Side-chain replacements in a minibinder against a Roseomonas tail fiber protein

A phenylalanine on a β-strand marks the site addressed here on the tail fiber protein of Roseomonas genomospecies 6. The binder is a 94-residue minibinder. All structures and binding outcomes below are computed predictions, and none comes from an experiment.

Target sequence, possibly one domain of the protein: MHELMGMVKLFALEFAPSGWLPCDGRKLDVKTYEALFQVLGTTYGGDGKDNFALPDLRSKQPGPSARYCIFADTGGSTEWAAR

Starting binder: DELLEELFRELYEFLQEYPRENGFYRLELKIEYDERLGLYKFTFEVEYEGEDYYFEVYIGPSSSLEEMKKVLVDVLEFIEKNPEPVDFGVRRLR

Predicted starting complex, target first:
């Protein structure tokens, strides 16, 4: 089941959960985040060769206590909550 | 689960008072434990100024009731700004 890769969810947590990244528009290395790149491409920016960008959803988050995060784990961590 | 039932009861009482005084109607709340993430999944629907809003937010199981109420208030206050729908931009045709 590949539905989690590239999924965006709203979290009321101090830190993004393991395997998730905040949607803050940062650039990511294509080689490091290869699976996420297959989902997003350069939809949110980047050159598509060395890097690509996450969406920037900070203006869409409700207050400082919650933030949008995107699932980016490349190590099959769809089971991480069970550990 | 007794913990989920107590949590729902406390939040339900809070949600009966706040929304009507601030122009929110027909608020529906659902609380589920997401075993995959190890977090509570809060979903709610509400009407504000003739529009329907739907939100999902994941909250840690060690969060206090006060922290959970603050998140809900923050979401309702955000709705008052008439936010544009969030397009998560992932095309899932596969």
């Amino acid at each position: 089941m590949h539905e989690l890769m590239g999924m965006v969810k709203l979290f009321a947590l101090e830190f993004a959960p393991s395997g998730w990244l905040p949607c803050d528009g940062r650039k990511l290395d294509v080689k490091t985040y290869e699976a996420l790149f297959q989902v997003l491409g350069t939809t949110y920016g980047g050159d598509g060769k060395d890097n690509f960008a996450l969406p920037d959803l900070r203006s869409k988050q409700p207050g400082p206590s919650a933030r949008y995060c995107i699932f980016a784990d490349t190590g099959g961590s769809t089971e991480w909550a069970a550990r | 689960d007794e913990l989920l039932e107590e949590l729902f009861r406390e939040l339900y009482e809070f949600l009966q008072e706040y929304p009507r005084e601030n122009g929110f109607y027909r608020l529906e709340l659902k609380i589920e434990y997401d075993e995959r993430l190890g977090l509570y999944k809060f979903t709610f629907e509400v009407e504000y100024e003739g529009e329907d809003y739907y939100f999902e937010v994941y909250i840690g199981p060690s969060s206090s009731l006060e922290e959970m109420k603050k998140v809900l208030v923050d979401v309702l206050e955000f709705i008052e700004k008439n936010p544009e729908p969030v397009d998560f931009g992932v095309r899932r045709l596969r």

At the start, Tyr58 in binder strand 3 makes backbone hydrogen bonds with target Leu10 and Ala12, on either side of that phenylalanine, Phe11. Binder Leu37 and Leu39 cover target Trp20, Phe11 and Leu13, while binder helix 2 lies along the target loop around Pro62.

Each step makes replacements in the template, the best binder so far, and they carry forward only where stated. Residues belong to the binder unless identified as the target's.

1. Changing glutamate 56 to histidine, aspartate 74 to asparagine and glutamate 84 to serine makes predicted affinity much lower. The variant cannot be placed reliably on the target. In the template, Glu56 forms a salt bridge with target Lys9 and Asp74 hydrogen-bonds to target Ser65, while Glu84 has no stable partner. Removing three negative charges may weaken the polar fit.

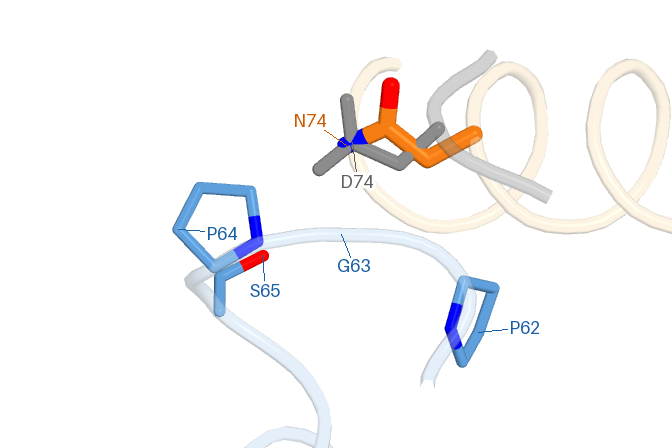
Aspartate 74 to asparagine beside target Gly63 and Ser65, with the old side chain gray, the new one orange and target residues blue. Here and below, any dashes link polar atoms that lie close in one sampled model; the text goes by what most predictions agree on, which may be fewer bonds.

2. With glutamate 56 to tryptophan, tyrosine 58 to phenylalanine and arginine 92 to histidine, the design greatly underperforms in silico. No dependable binding mode emerges. Arg92 only grazes the target in the template, so the likelier cause lies in strand 3, where two neighbors of target Lys9 lose a charge and a hydroxyl.

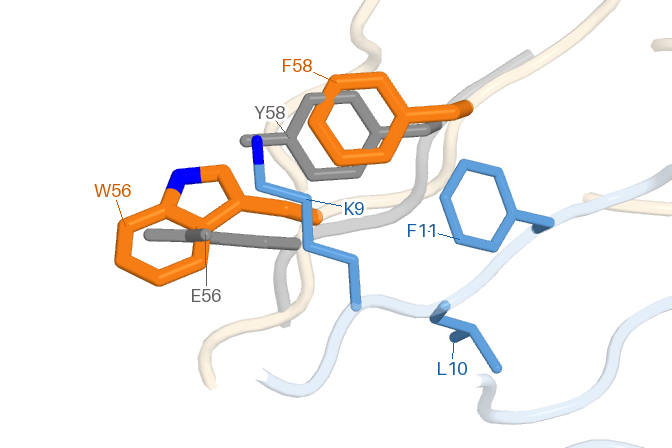
Tyrosine 58 to phenylalanine and glutamate 56 to tryptophan, with target Lys9, Leu10 and Phe11.

3. The combination of glutamine 16 to glutamate, arginine 36 to asparagine and valine 90 to proline is predicted to be helpful and becomes the template. Where Arg36 skims the target's N-terminus, Asn36 rests on target His2 and hydrogen-bonds to target Glu3. Loop position 90 moves from target Gly6 to Lys9, and position 16 stays outside the interface. The binder also shifts and loses the Glu56 salt bridge, so the gain may reflect a better overall seating.

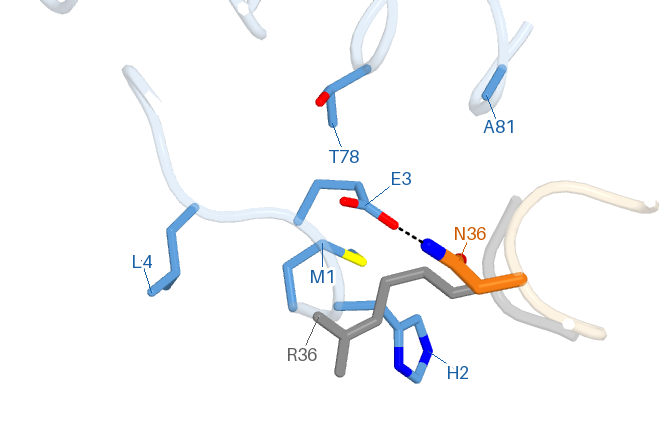
Arginine 36 to asparagine, with target Met1, His2, Glu3 and Leu4.

4. After tyrosine 58 to serine, phenylalanine 78 to leucine and phenylalanine 88 to methionine, the modelled interaction gets far weaker. The binder's position becomes uncertain. The template's three rings cover target Lys9 and Phe11, Lys60 through Pro62, and Lys60 and Tyr68, respectively. Losing them together probably sacrifices too much buried surface.

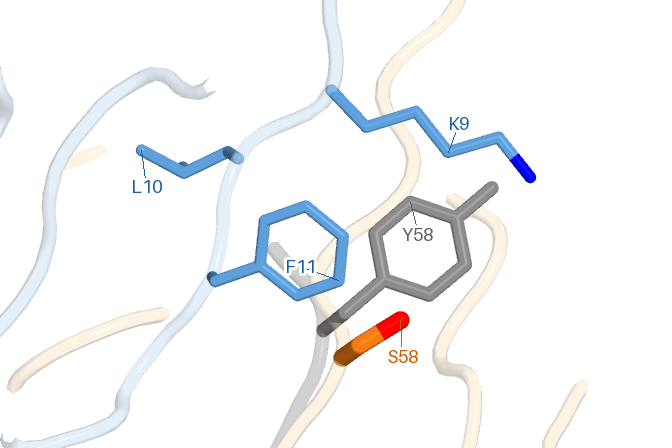
Tyrosine 58 to serine, with target Lys9, Leu10 and Phe11.

5. Leucine 39 to tyrosine, glycine 60 to serine and valine 75 to alanine are together predicted to be very harmful. In strand 2, Tyr39 keeps target Phe11 but trades target Leu13 for Ala16 and Pro17. In helix 2, Ala75 scarcely reaches target Pro62, which valine covers. One side chain may be too large for its site and the other too small.

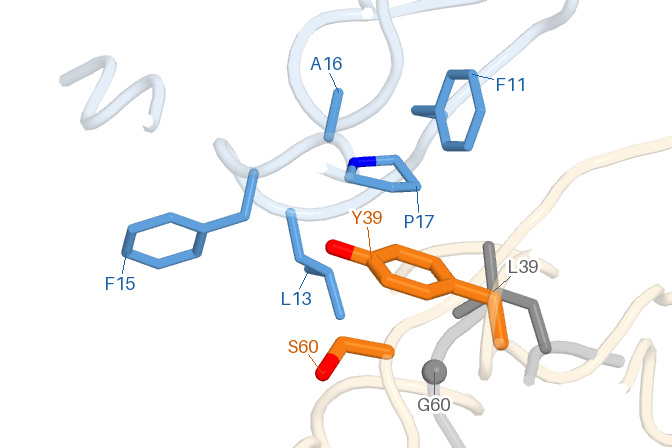
Leucine 39 to tyrosine and glycine 60 to serine, with target Phe11, Leu13, Ala16 and Pro17.

6. This step changes leucine 37 to lysine, leucine 39 to alanine and proline 90 to aspartate, and predicted affinity is lower. Lys37 gains a salt bridge to target Glu3, and both Asp90 and Glu56 pair with target Lys9. However, Ala39 leaves target Phe11 and Leu13 for Phe15, and Asn36 loses its hydrogen bond. The new charge pairs apparently do not offset these losses.

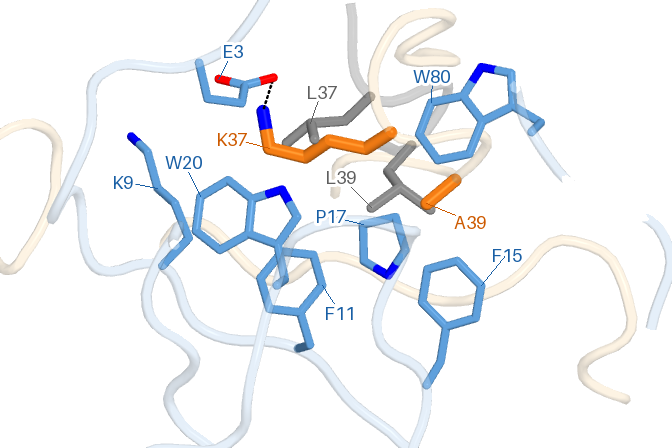
Leucine 37 to lysine and leucine 39 to alanine, with target Glu3, Phe11, Phe15 and Trp20.

7. A variant carrying leucine 39 to phenylalanine, valine 57 to alanine and phenylalanine 78 to glutamate underperforms severely in silico. Its complex is too uncertain to interpret. Plausibly, alanine cannot cover target Leu10 as valine does, and glutamate puts a charge where a ring lay against target Pro62.

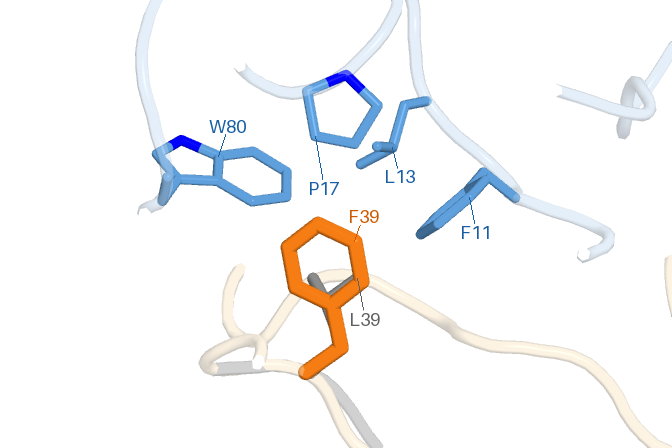
Leucine 39 to phenylalanine, with target Phe11, Leu13 and Pro17.

8. With leucine 37 to phenylalanine, leucine 39 to threonine and arginine 94 to asparagine, the modelled interaction gets weaker. Phe37 still covers target Phe11 and Trp20, and position 94 gives up only marginal contacts. The smaller, polar Thr39 loses target Phe11 and merely brushes target Leu13, which may explain the decline, along with the loss of the Asn36 hydrogen bond.

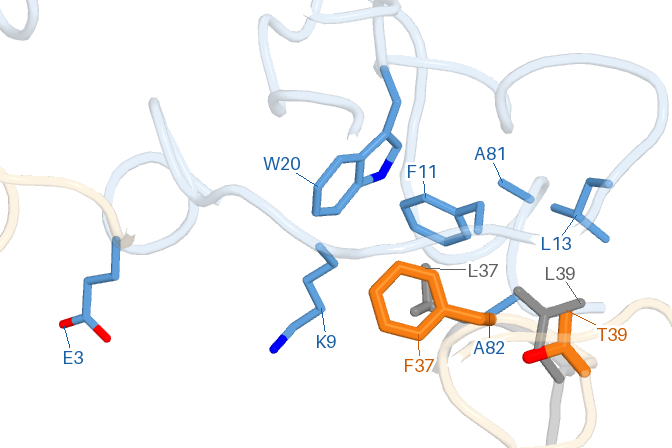
Leucine 37 to phenylalanine and leucine 39 to threonine, with target Phe11, Leu13 and Trp20.

9. Changing asparagine 36 to aspartate, aspartate 74 to proline and phenylalanine 78 to arginine is predicted to be harmful. Asp36 loses the hydrogen bond to target Glu3, whose charge may repel it. Pro74 loses the bond to target Ser65 and could distort helix 2. Arg78 keeps target Pro62 but not the ring's contacts with target Lys60 and Gln61.

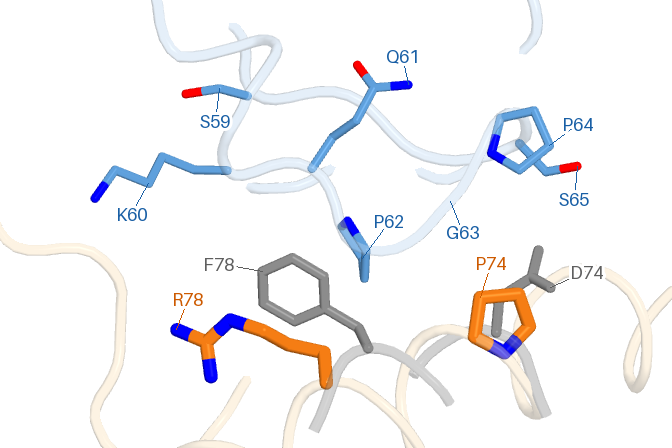
Aspartate 74 to proline and phenylalanine 78 to arginine, with target Ser59 through Ser65.

10. The design with phenylalanine 55 to tyrosine, phenylalanine 88 to valine and arginine 94 to asparagine outperforms the template in silico and replaces it. Loop position 88 moves from target Lys60 and Tyr68 to target Val8, Pro55 and Leu57, a nonpolar patch that may suit compact valine. Tyr55 makes only glancing contact and Asn94 nothing persistent. Tyr58 gains a hydrogen bond to target Lys9, while Asn36 loses its bond to target Glu3. No single replacement can be credited.

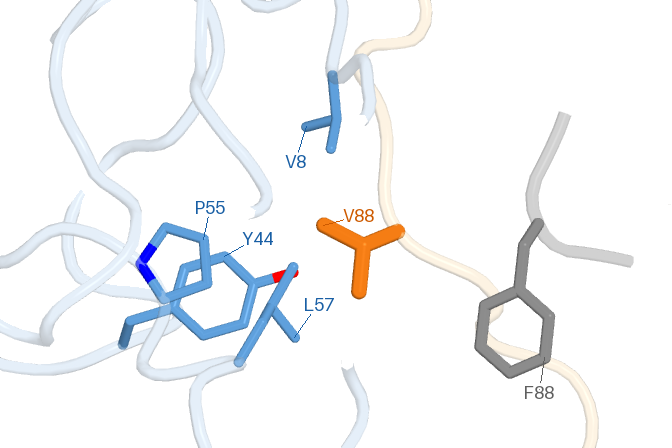
Phenylalanine 88 to valine, with the old binder overlaid on the new pose, beside target Val8, Tyr44, Pro55 and Leu57.

11. After valine 75 to isoleucine, proline 85 to isoleucine and aspartate 87 to proline, predicted affinity is higher, and all three enter the template. Ile75 brings a larger side chain to target Pro62, and Ile85 reaches target Lys60 from a previously unengaged position. Pro87 only skims target Tyr68 but may stiffen the loop, where Val88 gains target Lys60 and a backbone hydrogen bond to target Tyr68. These gains seem to outweigh losses that include the bond from Asp74 to target Ser65.

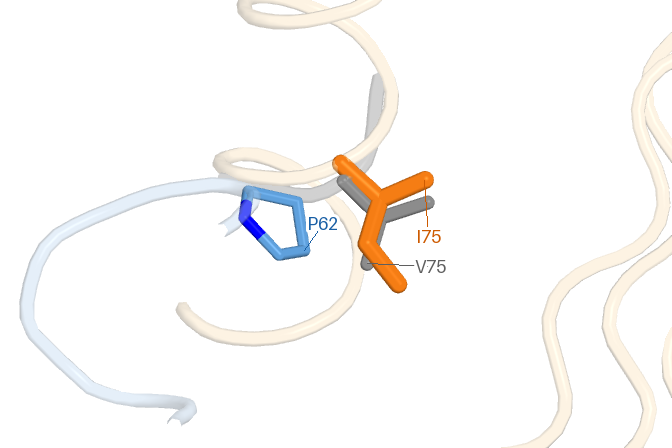
Valine 75 to isoleucine, with target Pro62.

12. Glycine 60 to serine, serine 64 to threonine and leucine 72 to phenylalanine together weaken the modelled interaction. Position 60 stays at the fringe of target Ala12 and Leu13, and the other two remain off the interface. Leu93 loses target Tyr44, but contacts at the replaced positions do not explain the result.

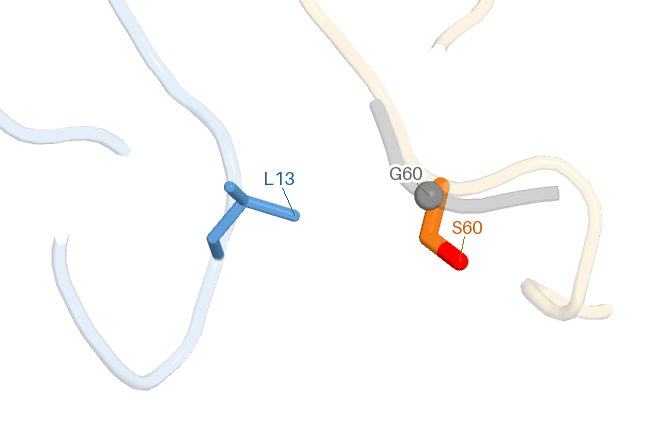
Glycine 60 to serine, with target Leu13.

13. This step combines leucine 37 to alanine, tyrosine 55 to phenylalanine and valine 57 to isoleucine, and it is predicted to be strongly harmful. Ile57 keeps target Leu10, but Ala37 appears too short for target Phe11 and Trp20. Phe55 loses the close fit that tyrosine now has against target Leu10 and Pro62. Further along, Ile85 releases target Lys60 and Val88 releases target Tyr68.

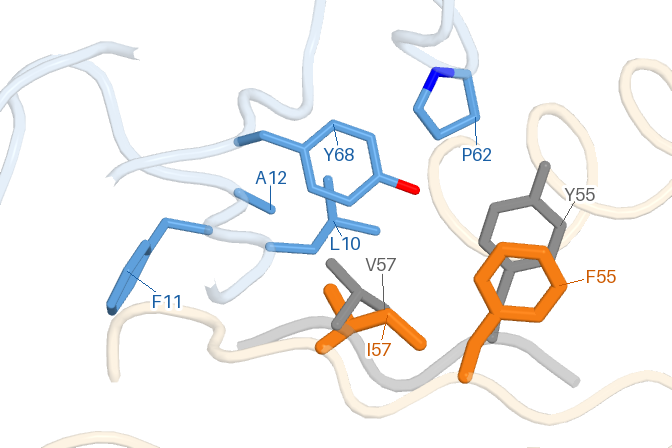
Valine 57 to isoleucine and tyrosine 55 to phenylalanine, with target Leu10, Pro62 and Tyr68.

14. With leucine 39 to isoleucine, isoleucine 85 to alanine and glycine 89 to alanine, predicted affinity is far lower. Ile39 holds target Phe11 but loses target Leu13, suggesting that shape matters here as well as hydrophobicity. Ala85 no longer reaches target Lys60, and Val88 loses much of its hold, including its hydrogen bond. The loop may need a backbone conformation that glycine adopts more easily.

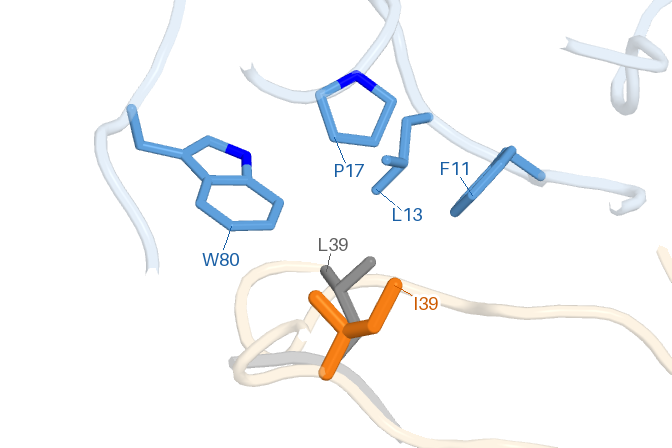
Leucine 39 to isoleucine, with target Phe11, Leu13 and Pro17.

15. Changing tyrosine 55 to serine, glycine 89 to glutamine and arginine 92 to lysine gives a design that underperforms by a wide margin in silico. None of the new residues keeps a lasting contact. In the template, Arg92 lies along target Leu4, Gly6 and Met7 and hydrogen-bonds to the backbone of target Met5, a role that lysine's charge alone may not fill. Serine lacks the ring that covers target Leu10 and Pro62, and Leu93 loses its backbone pairing with target Gly6.

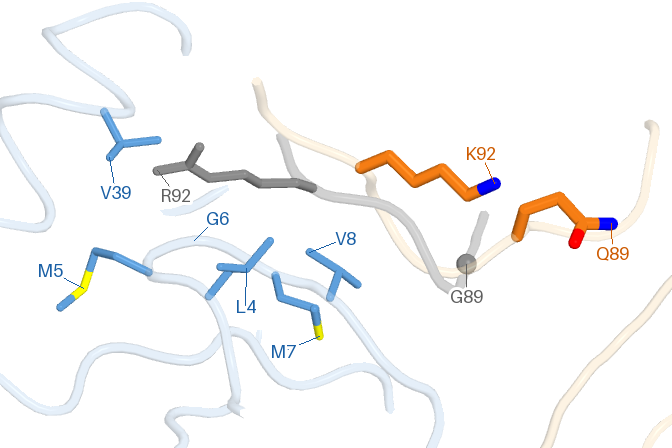
Arginine 92 to lysine and glycine 89 to glutamine, with target Leu4 through Val8.

16. Lysine 70 to glutamine, proline 87 to methionine and valine 88 to leucine leave the modelled interaction much weaker. Positions 70 and 87 have little contact to lose, but Leu88 gives up valine's hold on target Leu57, Lys60 and Tyr68. Arg92 also lifts off target Leu4, Gly6 and Met7. Leucine's different branching or the loss of proline's rigidity could unsettle the C-terminal loop.

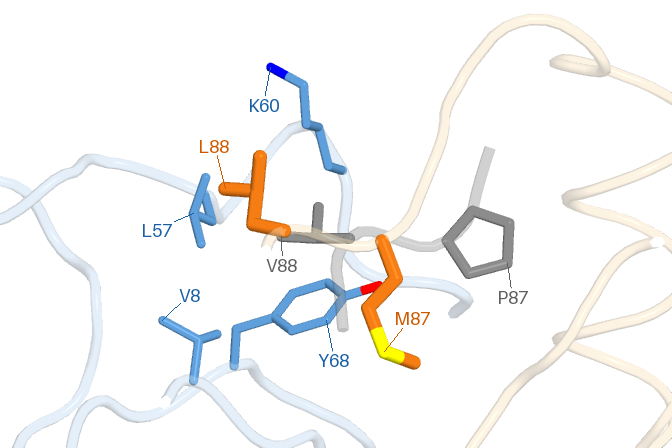
Valine 88 to leucine and proline 87 to methionine, with target Val8, Leu57, Lys60 and Tyr68.

17. The set of asparagine 36 to valine, tyrosine 55 to phenylalanine and valine 88 to isoleucine lowers predicted affinity. Val36 loses a faint contact, and Phe55 keeps target Pro62 but not target Leu10. Ile88, β-branched like valine, preserves target Leu57 and the bond to target Tyr68, yet loses target Lys60. Although Pro90 gains target Lys9, Arg92 loses target Leu4 and Met7, so several small losses may add up.

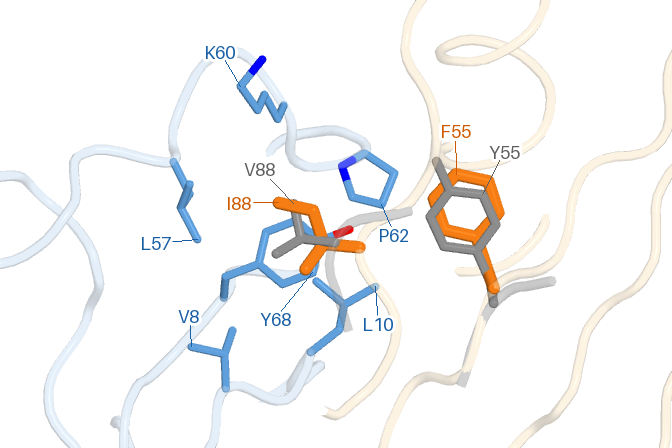
Valine 88 to isoleucine and tyrosine 55 to phenylalanine, with target Leu10, Leu57, Lys60, Pro62 and Tyr68.

18. Taken together, glutamate 56 to methionine, proline 87 to arginine and arginine 92 to leucine are predicted to be highly harmful. Position 56 remains marginal. Leu92, whose side chain cannot hydrogen-bond, leaves the target's N-terminal segment and sits loosely near target Leu57 and Lys60. Arg87 finds no partner and Val88 loses target Leu57 and Tyr68, which suggests a displaced loop.

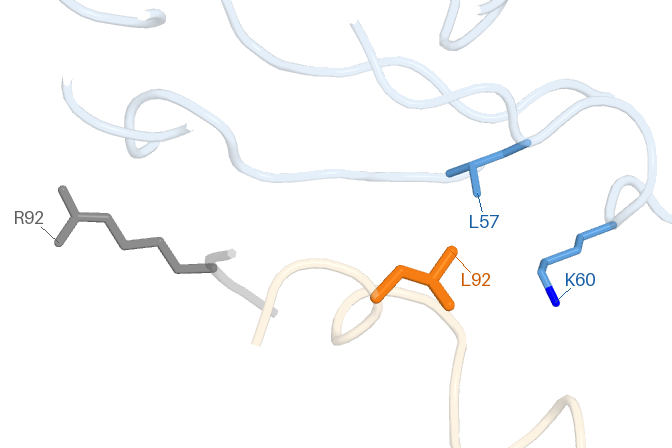
Arginine 92 to leucine, with the old binder overlaid on the new pose, beside target Leu57 and Lys60.

19. With leucine 37 to valine, isoleucine 75 to glutamate and arginine 91 to tyrosine, predicted affinity falls sharply. No trustworthy arrangement of the two chains results. Valine may fall short of target Phe11 and Trp20, and glutamate probably suits the nonpolar ring of target Pro62 poorly. Arg91 pairs with target Val8 through the backbone, so the effect of its replacement is unclear.

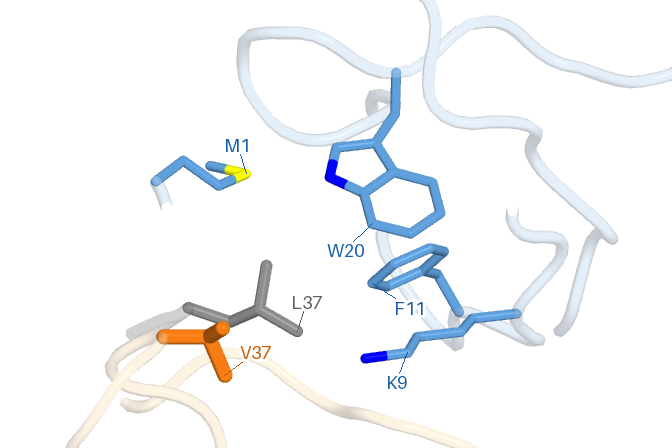
Leucine 37 to valine, with the variant overlaid on the earlier design's pose, beside target Lys9, Phe11 and Trp20.

The best design is the template from step 11, which carries the replacements of steps 3, 10 and 11. It far outperforms the starting binder in silico, and its interface is predicted with confidence.

Final binder: DELLEELFRELYEFLEEYPRENGFYRLELKIEYDENLGLYKFTFEVEYEGEDYYYEVYIGPSSSLEEMKKVLVDILEFIEKNPEIVPVGPRRLN

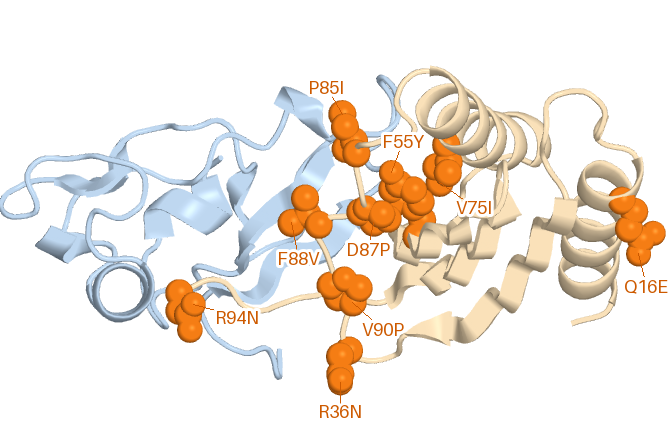
The whole final complex, with the target pale blue, the binder pale orange and side chains that differ from the start as orange spheres.

The predictions favor a binder that pairs its backbone with the target's Gly6 to Ala12 segment and covers the nonpolar surfaces nearby. Because replacements come in groups, the preference at each position is an inference. Tyr58 pairs with target Leu10 and Ala12 and lays its ring over target Lys9 and Phe11, while Tyr55 and Val57 cover target Leu10. Leucines at 37 and 39 suit target Phe11, Leu13 and Trp20. On helix 2, a bulky aliphatic residue at 75 and an aromatic ring at 78 suit target Pro62.

In the C-terminal loop, the predictions favor Ile85 against target Lys60 and compact Val88, flanked by proline and glycine, against target Leu57 and Tyr68. Arg91 and Leu93 pair through their backbones with target Val8 and Gly6, and Arg92 supplies a long, hydrogen-bonding side chain between them. The predictions disfavor shrinking the hydrophobic contacts or making them polar, reshaping Leu39, placing proline in helix 2, disturbing the loop around Val88, and trading nonpolar contact for extra salt bridges.